# Reading the interface between a minibinder and a DUF4138 protein

The surface we are looking at is a patch of strands and loops, where hydrophobic side chains lie among polar and charged ones. It belongs to a DUF4138 domain-containing protein from Flavobacteriales, and a 90-residue helical minibinder covers it with its second, third and fourth helices.

Here is the target, possibly one domain of the full protein: MKAIVLSYLLMTSFGLMAQIKRKDLGRYEGTVPAYKINIGQELLTVQASPISVDLNKENILLKIGSREYTSTYQVKKLERRRYEILVRVPYSDLKESFSLNGKRKEMIRKGIFPQPDCKLKKGL

And here is the starting binder: DKEQIRKLIKVIKRFIKKIEKNGGKDAKKLIEDFAEELSKKFPGYKKLVFMIIEIVFDFFDRHSDNIKKGNEKVKKFLEKIIEKLEKELQ

Folding the sequences together gives this model.
């Protein structure tokens, strides 16, 4: 019985999934802007934090301030060297979305309310 | 609905007591356990739970050199969240 043939078909289908070109992988850095939260009678400020994304073939390492986590990610190719990257937030079903423009060497992290969006640039 | 809000308040109050008793050792683990419990028990409140967790981590990160001050900021924030939740029970 030919489970091997099915395995080859699955591997071929998996290989047709969107992939990020090697030259678009790497480290992207920026700053999450400060923002304010109204909590009844008090206005709390969440201060600006450094953010870095280390984007590899199979994993993404996200660091915000002193917090970091590594995850697999999903990729949707929008056009040549433009990608949408989805990363599951730890301890949640929510997903973070990153817009990657390889030609501009830029990444935009879409904030999850109340967080602002932030722009990251590819490092050297 | 109101029963879930009461349960959420109880979990938050329990966490406040834990950080009051723990002078910063294992603070990251306490926050991770809190985040896991909130996410698991309150799937209907995903956005609120996410906001709470992110702000708690942010205060912890900013005050890593002064854990007492960080805990006080977290406590004040969570007490305001509890106050808003208690108003929903009226």
């Amino acid at each position: 019985m030919k489970a091997i043939v099915l395995s080859y078909l699955l591997m071929t289908s998996f290989g047709l999934m969107a992939q990020i070109k090697r030259k678009d992988l790497g480290r992207y850095e920026g700053t999450v802007p400060a923002y304010k939260i109204n909590i009844g009678q008090e206005l709390l400020t969440v201060q600006a934090s450094p953010i870095s994304v280390d984007l590899n073939k199979e994993n993404i390492l996200l660091k915000i301030g002193s917090r970091e986590y590594t995850s697999t990610y999903q990729v949707k190719k929008l056009e040549r060297r433009r990608y949408e990257i989805l990363v599951r937030v730890p301890y949640s079903d929510l997903k973070e979305s990153f817009s990657l423009n390889g030609k501009r060497k830029e990444m935009i992290r879409k904030g999850i309310f109340p967080q602002p969006d932030c722009k990251l640039k590819k490092g050297l | 609905d109101k029963e879930q809000i009461r349960k959420l308040i109880k979990v938050i109050k329990r966490f406040i007591k834990k950080i009051e008793k723990n002078g910063g050792k294992d603070a990251k683990k306490l926050i991770e356990d809190f985040a896991e419990e909130l996410s698991k028990k309150f799937p209907g409140y995903k956005k609120l739970v996410f906001m709470i967790i992110e702000i708690v981590f942010d205060f912890f990160d900013r005050h890593s050199d002064n854990i007492k001050k960080g805990n006080e900021k977290v406590k004040k924030f969570l007490e305001k969240i509890i106050e808003k939740l208690e108003k929903e029970l009226q």

Every structure and effect we discuss comes from computation, with no experiment behind it. All substitutions are in the binder, and each variant is built on and compared with the best design so far, which we call the current lead.

## 1. Phe50 to Tyr and Glu54 to Met

Predicted binding by the variant with Phe50 to Tyr and Glu54 to Met resembles that of the starting design. On helix 3, Tyr50 stays against the target's Leu94 and Ile112, trading contact with Val89 and Gln115 for a hydrogen bond to Arg109. Met54 still reaches the target's Gln115 but forfeits glutamate's hydrogen bond there and its salt bridge to Arg67. Gains and losses may cancel, and we keep the starting design.

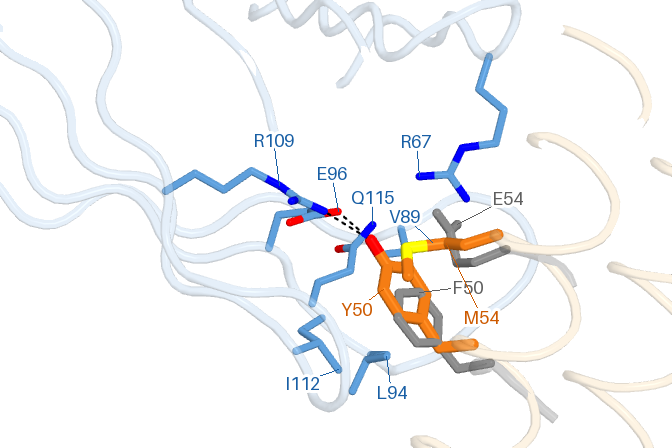
Phe50 to Tyr and Glu54 to Met near target Arg67, Leu94, Arg109 and Gln115, with old side chains gray, new ones orange and target residues blue. The close-ups each come from a single predicted structure, whose polar contacts are dashed; some don't hold up in repeat predictions, and the text doesn't count them.

## 2. Ala35 to Leu and Met51 to Pro

The sequence containing Ala35 to Leu and Met51 to Pro is predicted to bind more loosely. Originally, Ala35 on helix 2 rests against the target's Tyr91, and Met51 on helix 3 against its Pro114. The variant cannot be placed reliably. Proline, which interrupts a helix's backbone hydrogen bonds, is a natural suspect, though leucine may contribute.

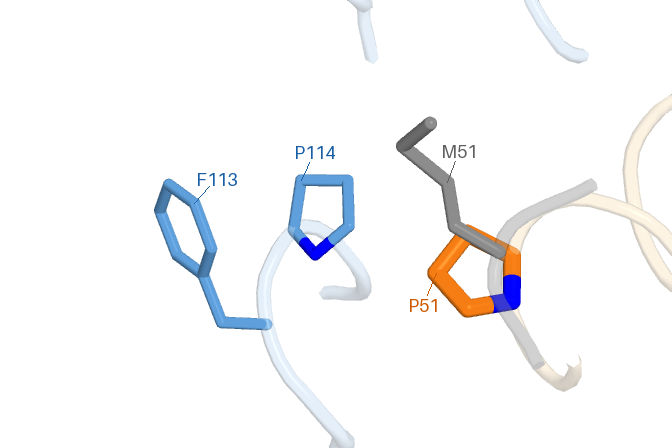
Met51 to Pro, with target Phe113 and Pro114.

## 3. Glu32 to Ala and Arg62 to Lys

The model says that Glu32 to Ala with Arg62 to Lys leaves the interface about as strong as before. Position 32, on helix 2, loses touch with the target's Tyr91. Position 62, on helix 3, exchanges contact with the target's Gln47 for a hydrogen bond to Ser49. Neither original contact seems essential, and the current lead stands.

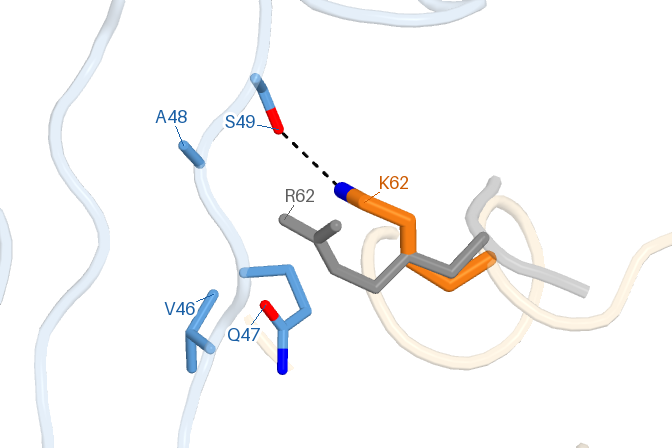
Arg62 to Lys, with target Gln47 and Ser49.

## 4. Glu54 to Tyr

Predicted binding by the Glu54 to Tyr variant trails that of the current lead. Glutamate's links to the target's Arg67 and Gln115 give way to an uncertain pose. Methionine was tolerated here alongside Tyr50, so the trouble may be the bulky, rigid ring more than the missing charge.

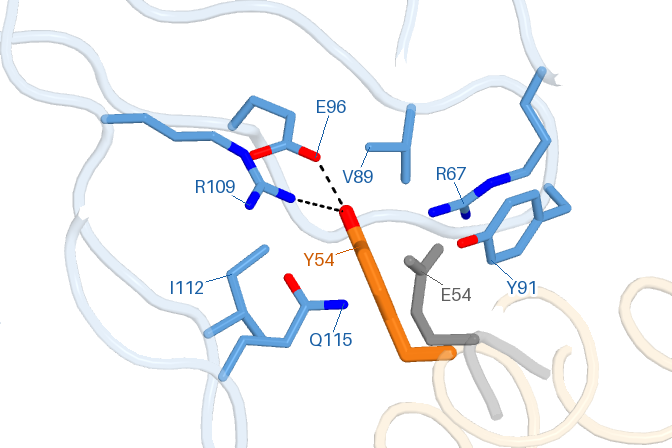
Glu54 to Tyr, with target residues including Arg67, Tyr91 and Gln115.

## 5. Ala35 to Glu and Met51 to Phe

The sequence containing Ala35 to Glu and Met51 to Phe is predicted to bind far more tightly. Position 35 leaves the target's Tyr91 and takes over the salt bridge to Arg67 from the binder's Glu54. Phe51 keeps methionine's contact with the target's Pro114 and extends to Ile37, Ile112 and Gln115.

Helix 2 also engages differently. Its Glu36 and Lys40 now meet the target's Tyr91, and its Lys28 hydrogen-bonds to the target's Ser66 backbone, although its Ser39 loses a hydrogen bond. Either the new charge pair or the broader hydrophobic contact could explain the gain. Both substitutions enter the current lead.

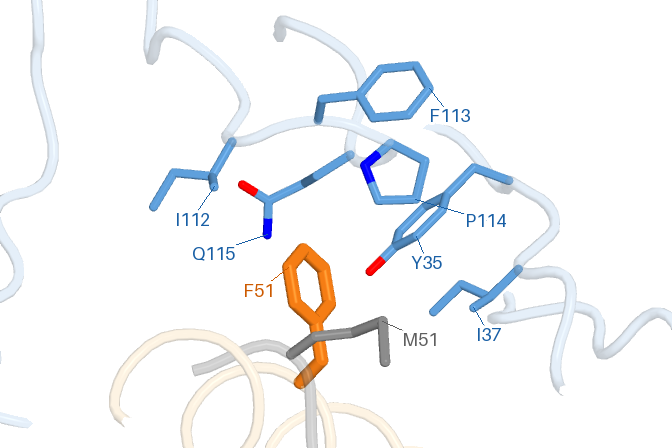
Met51 to Phe, with target Ile37, Ile112, Pro114 and Gln115.

## 6. Glu36 to Ala and Ile53 to Leu

The model says that Glu36 to Ala with Ile53 to Leu greatly weakens the interface. In the current lead, Glu36 lies against the target's Tyr91, while Ile53 on helix 3 only grazes its Arg67. The variant has no dependable pose. Shortening residue 36 may remove support for the tyrosine, but reshaping residue 53 could also matter.

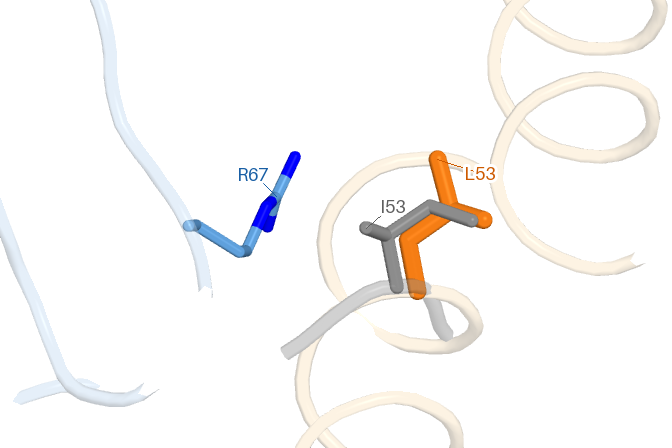
Ile53 to Leu, with target Arg67.

## 7. Phe50 to Ala

Predicted binding by the Phe50 to Ala variant falls far behind that of the current lead. The phenyl ring sits among the target's Val89, Leu94, Glu96 and Ile112, and without it the model finds no convincing placement. Since tyrosine was tolerated in the first variant, we can infer that this largely hydrophobic patch needs a big side chain to cover it.

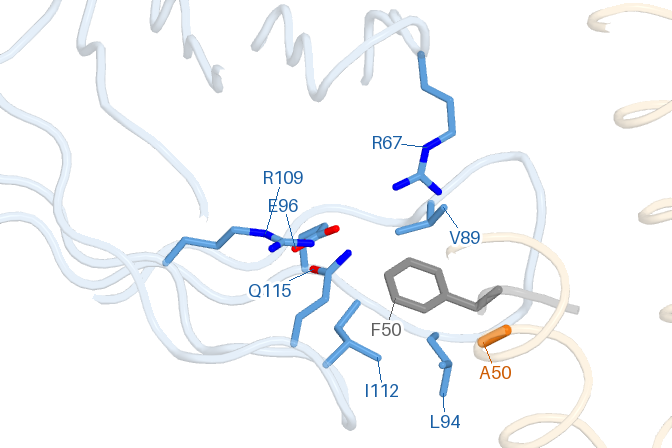
Phe50 to Ala, with target Val89, Leu94, Glu96 and Ile112.

## 8. Lys46 to Tyr and Phe51 to Leu

The sequence containing Lys46 to Tyr and Phe51 to Leu is expected to bind more loosely. On helix 3, Tyr46 touches the target's Leu94 just as lysine does. Leu51 retains the target's Ile37 and Pro114 but loses Ile112 and Gln115. The cost could lie in that smaller footprint or in removing a positive charge near the target's Asp93.

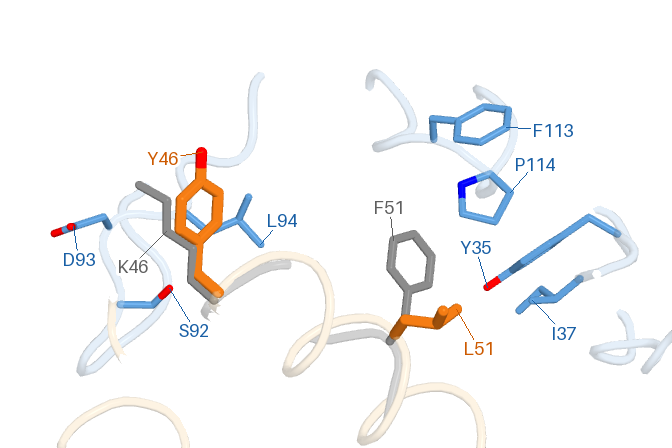
Phe51 to Leu and Lys46 to Tyr, with target Ile37, Asp93, Leu94 and Pro114.

## 9. Arg62 to Asn

The model says that Arg62 to Asn leaves the interface essentially intact. Asparagine stays beside the target's Gln47 but lacks arginine's hydrogen bond to the backbone of target Thr45. The binder's Lys28 also loses its bond to target Ser66. Both bonds seem dispensable here, and we keep the current lead.

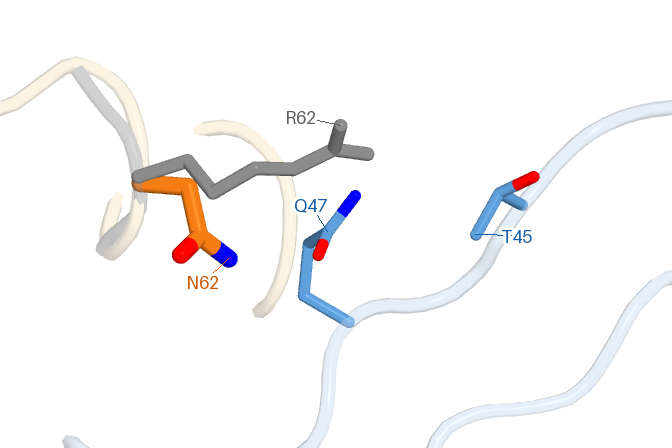
Arg62 to Asn, with target Thr45 and Gln47.

## 10. Arg62 to Ser and Lys84 to Phe

Predicted binding by the variant with Arg62 to Ser and Lys84 to Phe trails that of the current lead. Serine loses the bond to the target's Thr45 and hardly reaches its Gln47. On helix 4, Lys84 brushes the target's Ile39 and Gly40, whereas Phe84 finds no lasting partner. Serine may be too short, or an unpartnered aromatic ring may be unfavorable.

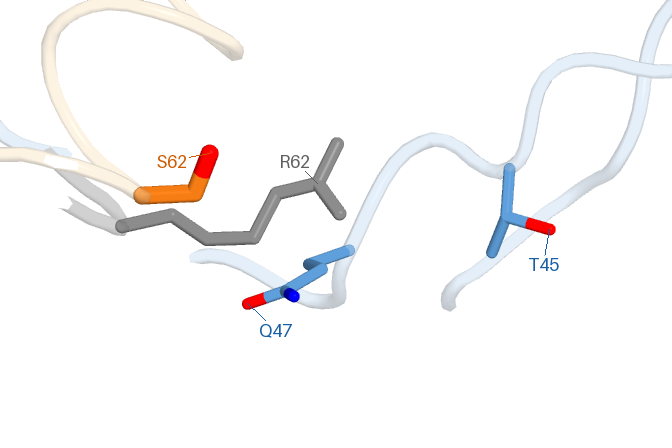
Arg62 to Ser, with target Thr45 and Gln47.

## 11. Glu35 to Leu and Glu36 to Thr

The sequence containing Glu35 to Leu and Glu36 to Thr is predicted to bind far more loosely. Leu35 gives up the salt bridge to the target's Arg67 and lies against Tyr91, which Thr36 scarcely reaches and the binder's Lys40 leaves. The binder's Glu54 resumes pairing with that arginine, apparently without making up the loss. This suggests that one or both helix 2 glutamates matter.

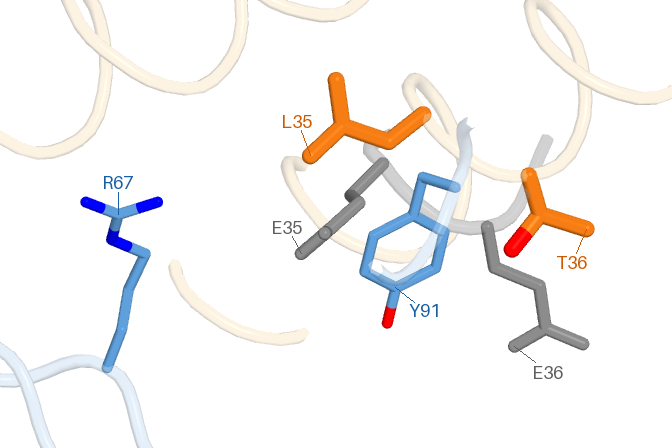
Glu35 to Leu and Glu36 to Thr, with target Arg67 and Tyr91.

## 12. Lys46 to Leu and Ile55 to Val

The model says that Lys46 to Leu with Ile55 to Val weakens the interface. Leu46 keeps contact with the target's Leu94 and adds Asp93, placing a nonpolar group beside a charge. On helix 3, the shorter Val55 still meets the target's Leu44 but no longer its Ile37. Either change could be responsible.

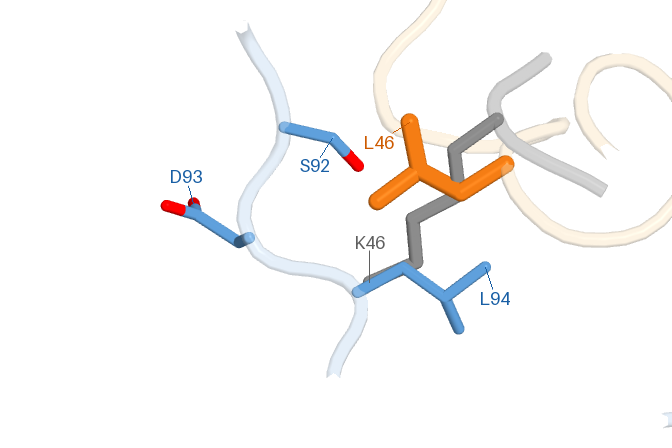
Lys46 to Leu, with target Ser92, Asp93 and Leu94.

## 13. Arg62 to Gln

Predicted binding by the Arg62 to Gln variant resembles that of the current lead. Glutamine reproduces both the hydrogen bond to the target's Thr45 backbone and the contact with its Gln47. As with asparagine, positive charge appears unnecessary at this polar spot. Arginine stays in the current lead.

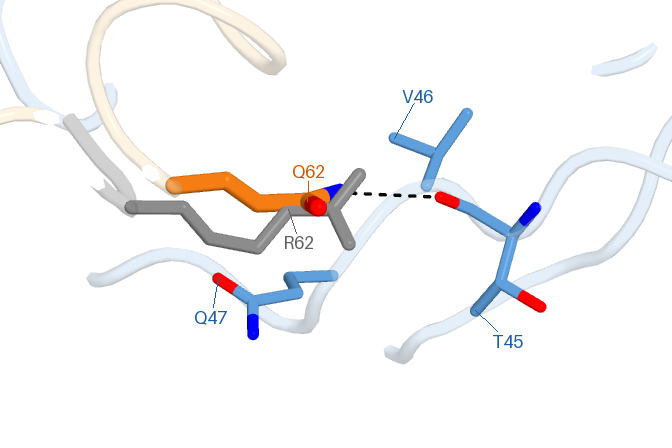
Arg62 to Gln, with target Thr45, Val46 and Gln47.

## 14. Glu54 to Met

The sequence containing Glu54 to Met is predicted to bind more tightly, and it becomes the current lead. Glutamate's hydrogen bonds to the target's Tyr35 and Gln115 give way to methionine lying along Arg67 and Gln115.

Recall that this substitution brought no net gain when paired with Tyr50. There it cost a salt bridge, whereas now the binder's Glu35 supplies that bridge. A flexible nonpolar chain plausibly suits this site once the arginine has another partner, though the absence of Tyr50 could also explain the difference.

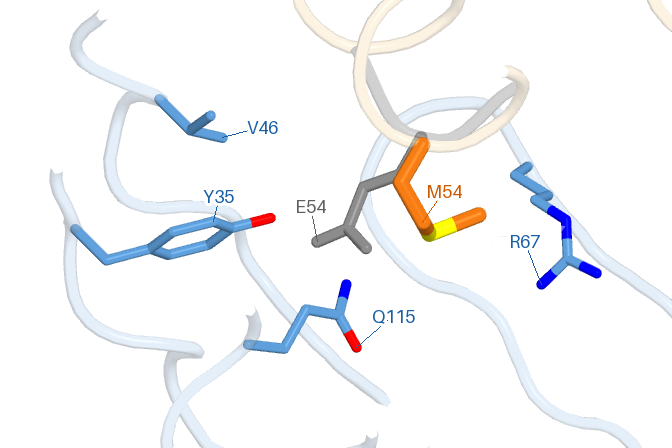
Glu54 to Met, with target Tyr35, Arg67 and Gln115.

## 15. Ile55 to Arg and Asp61 to Leu

The model says that Ile55 to Arg with Asp61 to Leu severely weakens the interface. In the current lead, Ile55 touches the target's Ile37, and Asp61 on helix 3 hydrogen-bonds to the side chain and backbone of target Ser66. The variant's pose is unresolved. Both changes look chemically mismatched, since one brings charge to a hydrophobic contact and the other removes a hydrogen-bond acceptor.

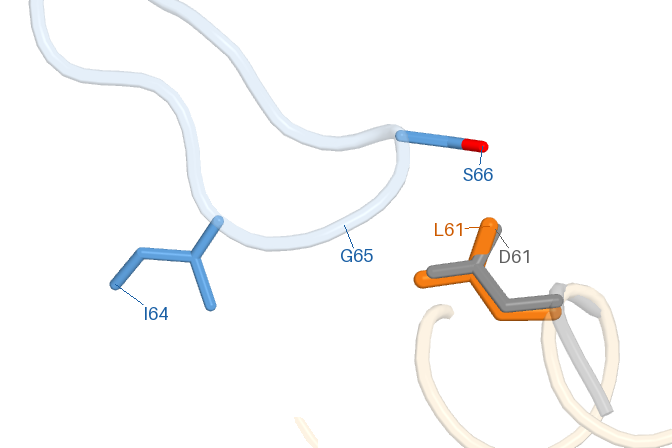
Asp61 to Leu, laid onto the earlier design's pose, with target Gly65 and Ser66.

## 16. Phe51 to Ala and Lys76 to Arg

Predicted binding by the variant with Phe51 to Ala and Lys76 to Arg surpasses that of the current lead. Ala51 keeps the target's Pro114 but lets go of Ile37. On helix 4, where Lys76 has no stable partner, Arg76 forms a salt bridge with the target's Glu42, and the binder's Lys80 meets that glutamate too.

The new charge pair is an attractive explanation, although neither substitution is tested alone. We do learn that a ring at 51 is dispensable in this setting. Both changes are carried forward.

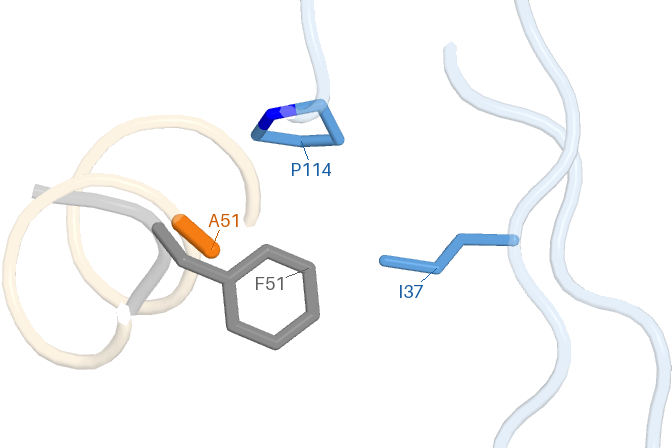
Phe51 to Ala, with target Ile37 and Pro114.

## 17. Glu36 to Lys and Ala51 to Phe

The sequence containing Glu36 to Lys and Ala51 to Phe is expected to bind much more loosely. Lys36 still lies against the target's Tyr91, and Phe51 adds the target's Ile37 and Ile39 to its Pro114 contact. These contacts do not explain the decline. Because earlier leads accommodate Phe51, we might suspect the charge reversal at 36, but that remains an inference.

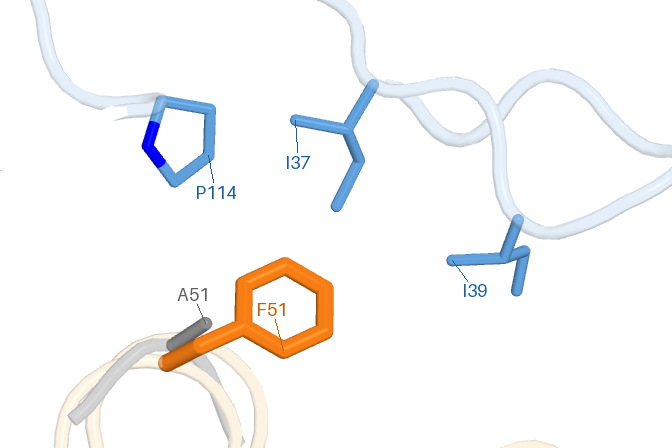
Ala51 to Phe, with target Ile37, Ile39 and Pro114.

## 18. Asp61 to Glu

The model says that Asp61 to Glu weakens the interface. Glutamate preserves hydrogen bonding to the side chain and backbone of the target's Ser66, and also touches Gly65. The contacts alone give no reason for the loss. Perhaps the longer, more flexible chain pays more to hold the same arrangement.

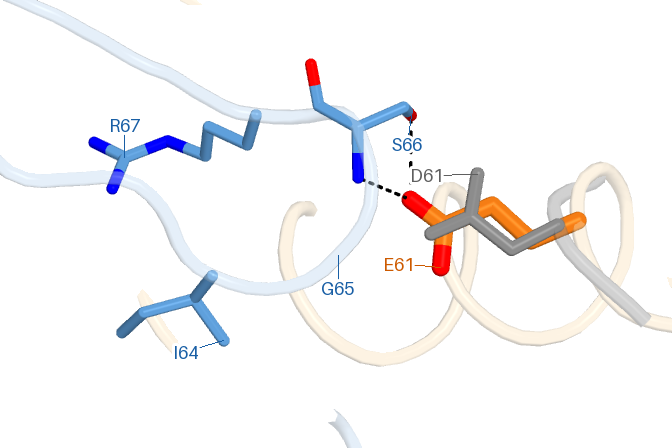
Asp61 to Glu, with target Gly65, Ser66 and Arg67.

## 19. Asp61 to Gln

Predicted binding by the Asp61 to Gln variant trails that of the current lead by a wide margin. Glutamine touches the target's Gly65 and keeps the bond to the Ser66 backbone, but loses the one to its side chain. The binder's Lys28 and Arg62 also lose their hydrogen bonds to the target's backbone. Taken with the glutamate result, this suggests that both short reach and negative charge count.

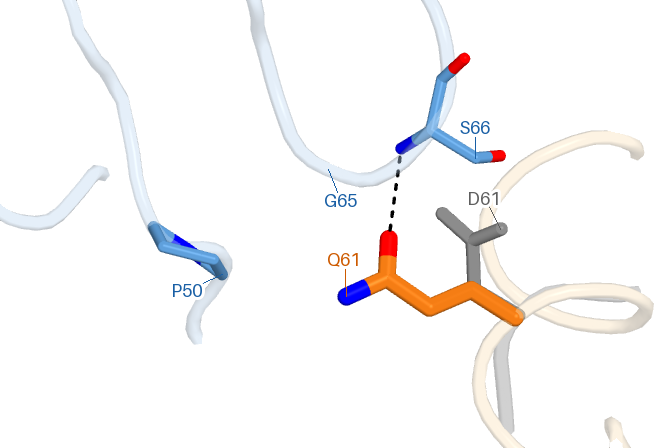
Asp61 to Gln, with target Gly65 and Ser66.

## What this target wants from a binder

The best design is variant 16, which is predicted to bind far better than the start and has a confidently modelled interface. Relative to the start, it carries Ala35 to Glu, Met51 to Ala, Glu54 to Met and Lys76 to Arg.

Here is its sequence: DKEQIRKLIKVIKRFIKKIEKNGGKDAKKLIEDFEEELSKKFPGYKKLVFAIIMIVFDFFDRHSDNIKKGNEKVKRFLEKIIEKLEKELQ

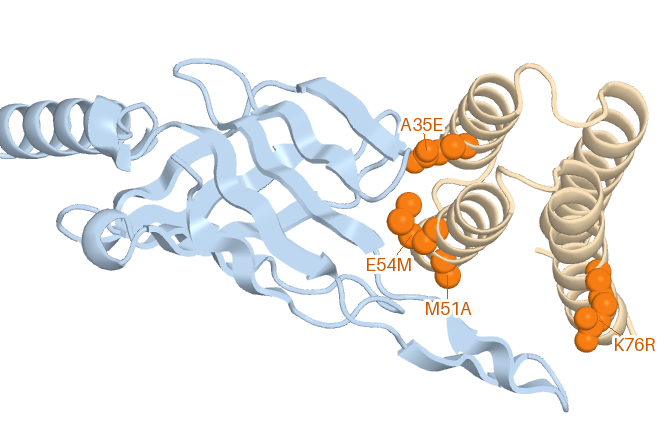
The final complex, with the target pale blue, the binder pale orange and side chains that differ from the start as orange spheres.

The predictions favor a hydrophobic center on helix 3. That means an aromatic ring at 50 against the target's Leu94 and Ile112, and a flexible methionine at 54 along its Arg67 and Gln115, with the arginine's charge paired elsewhere. The binder's Ile55, Phe59 and Phe77 cover the target's Ile37, Ile39 and Leu44 between them.

Around that center, they favor well-matched polar partners. The clearest is the short, acidic Asp61 at the target's Ser66. Paired substitutions also support Glu35 opposite the target's Arg67, Glu36 beside its Tyr91, and Arg76 opposite its Glu42. Position 62 accepts several polar side chains, and position 51 can hold alanine or phenylalanine in the right company.

The predictions argue against shrinking residue 50 to alanine, putting tyrosine at 54, and lengthening or neutralizing Asp61. Less certainly, since these changes come only in pairs, they discourage proline at 51 and replacing Glu35, Glu36, Lys46 or Ile55.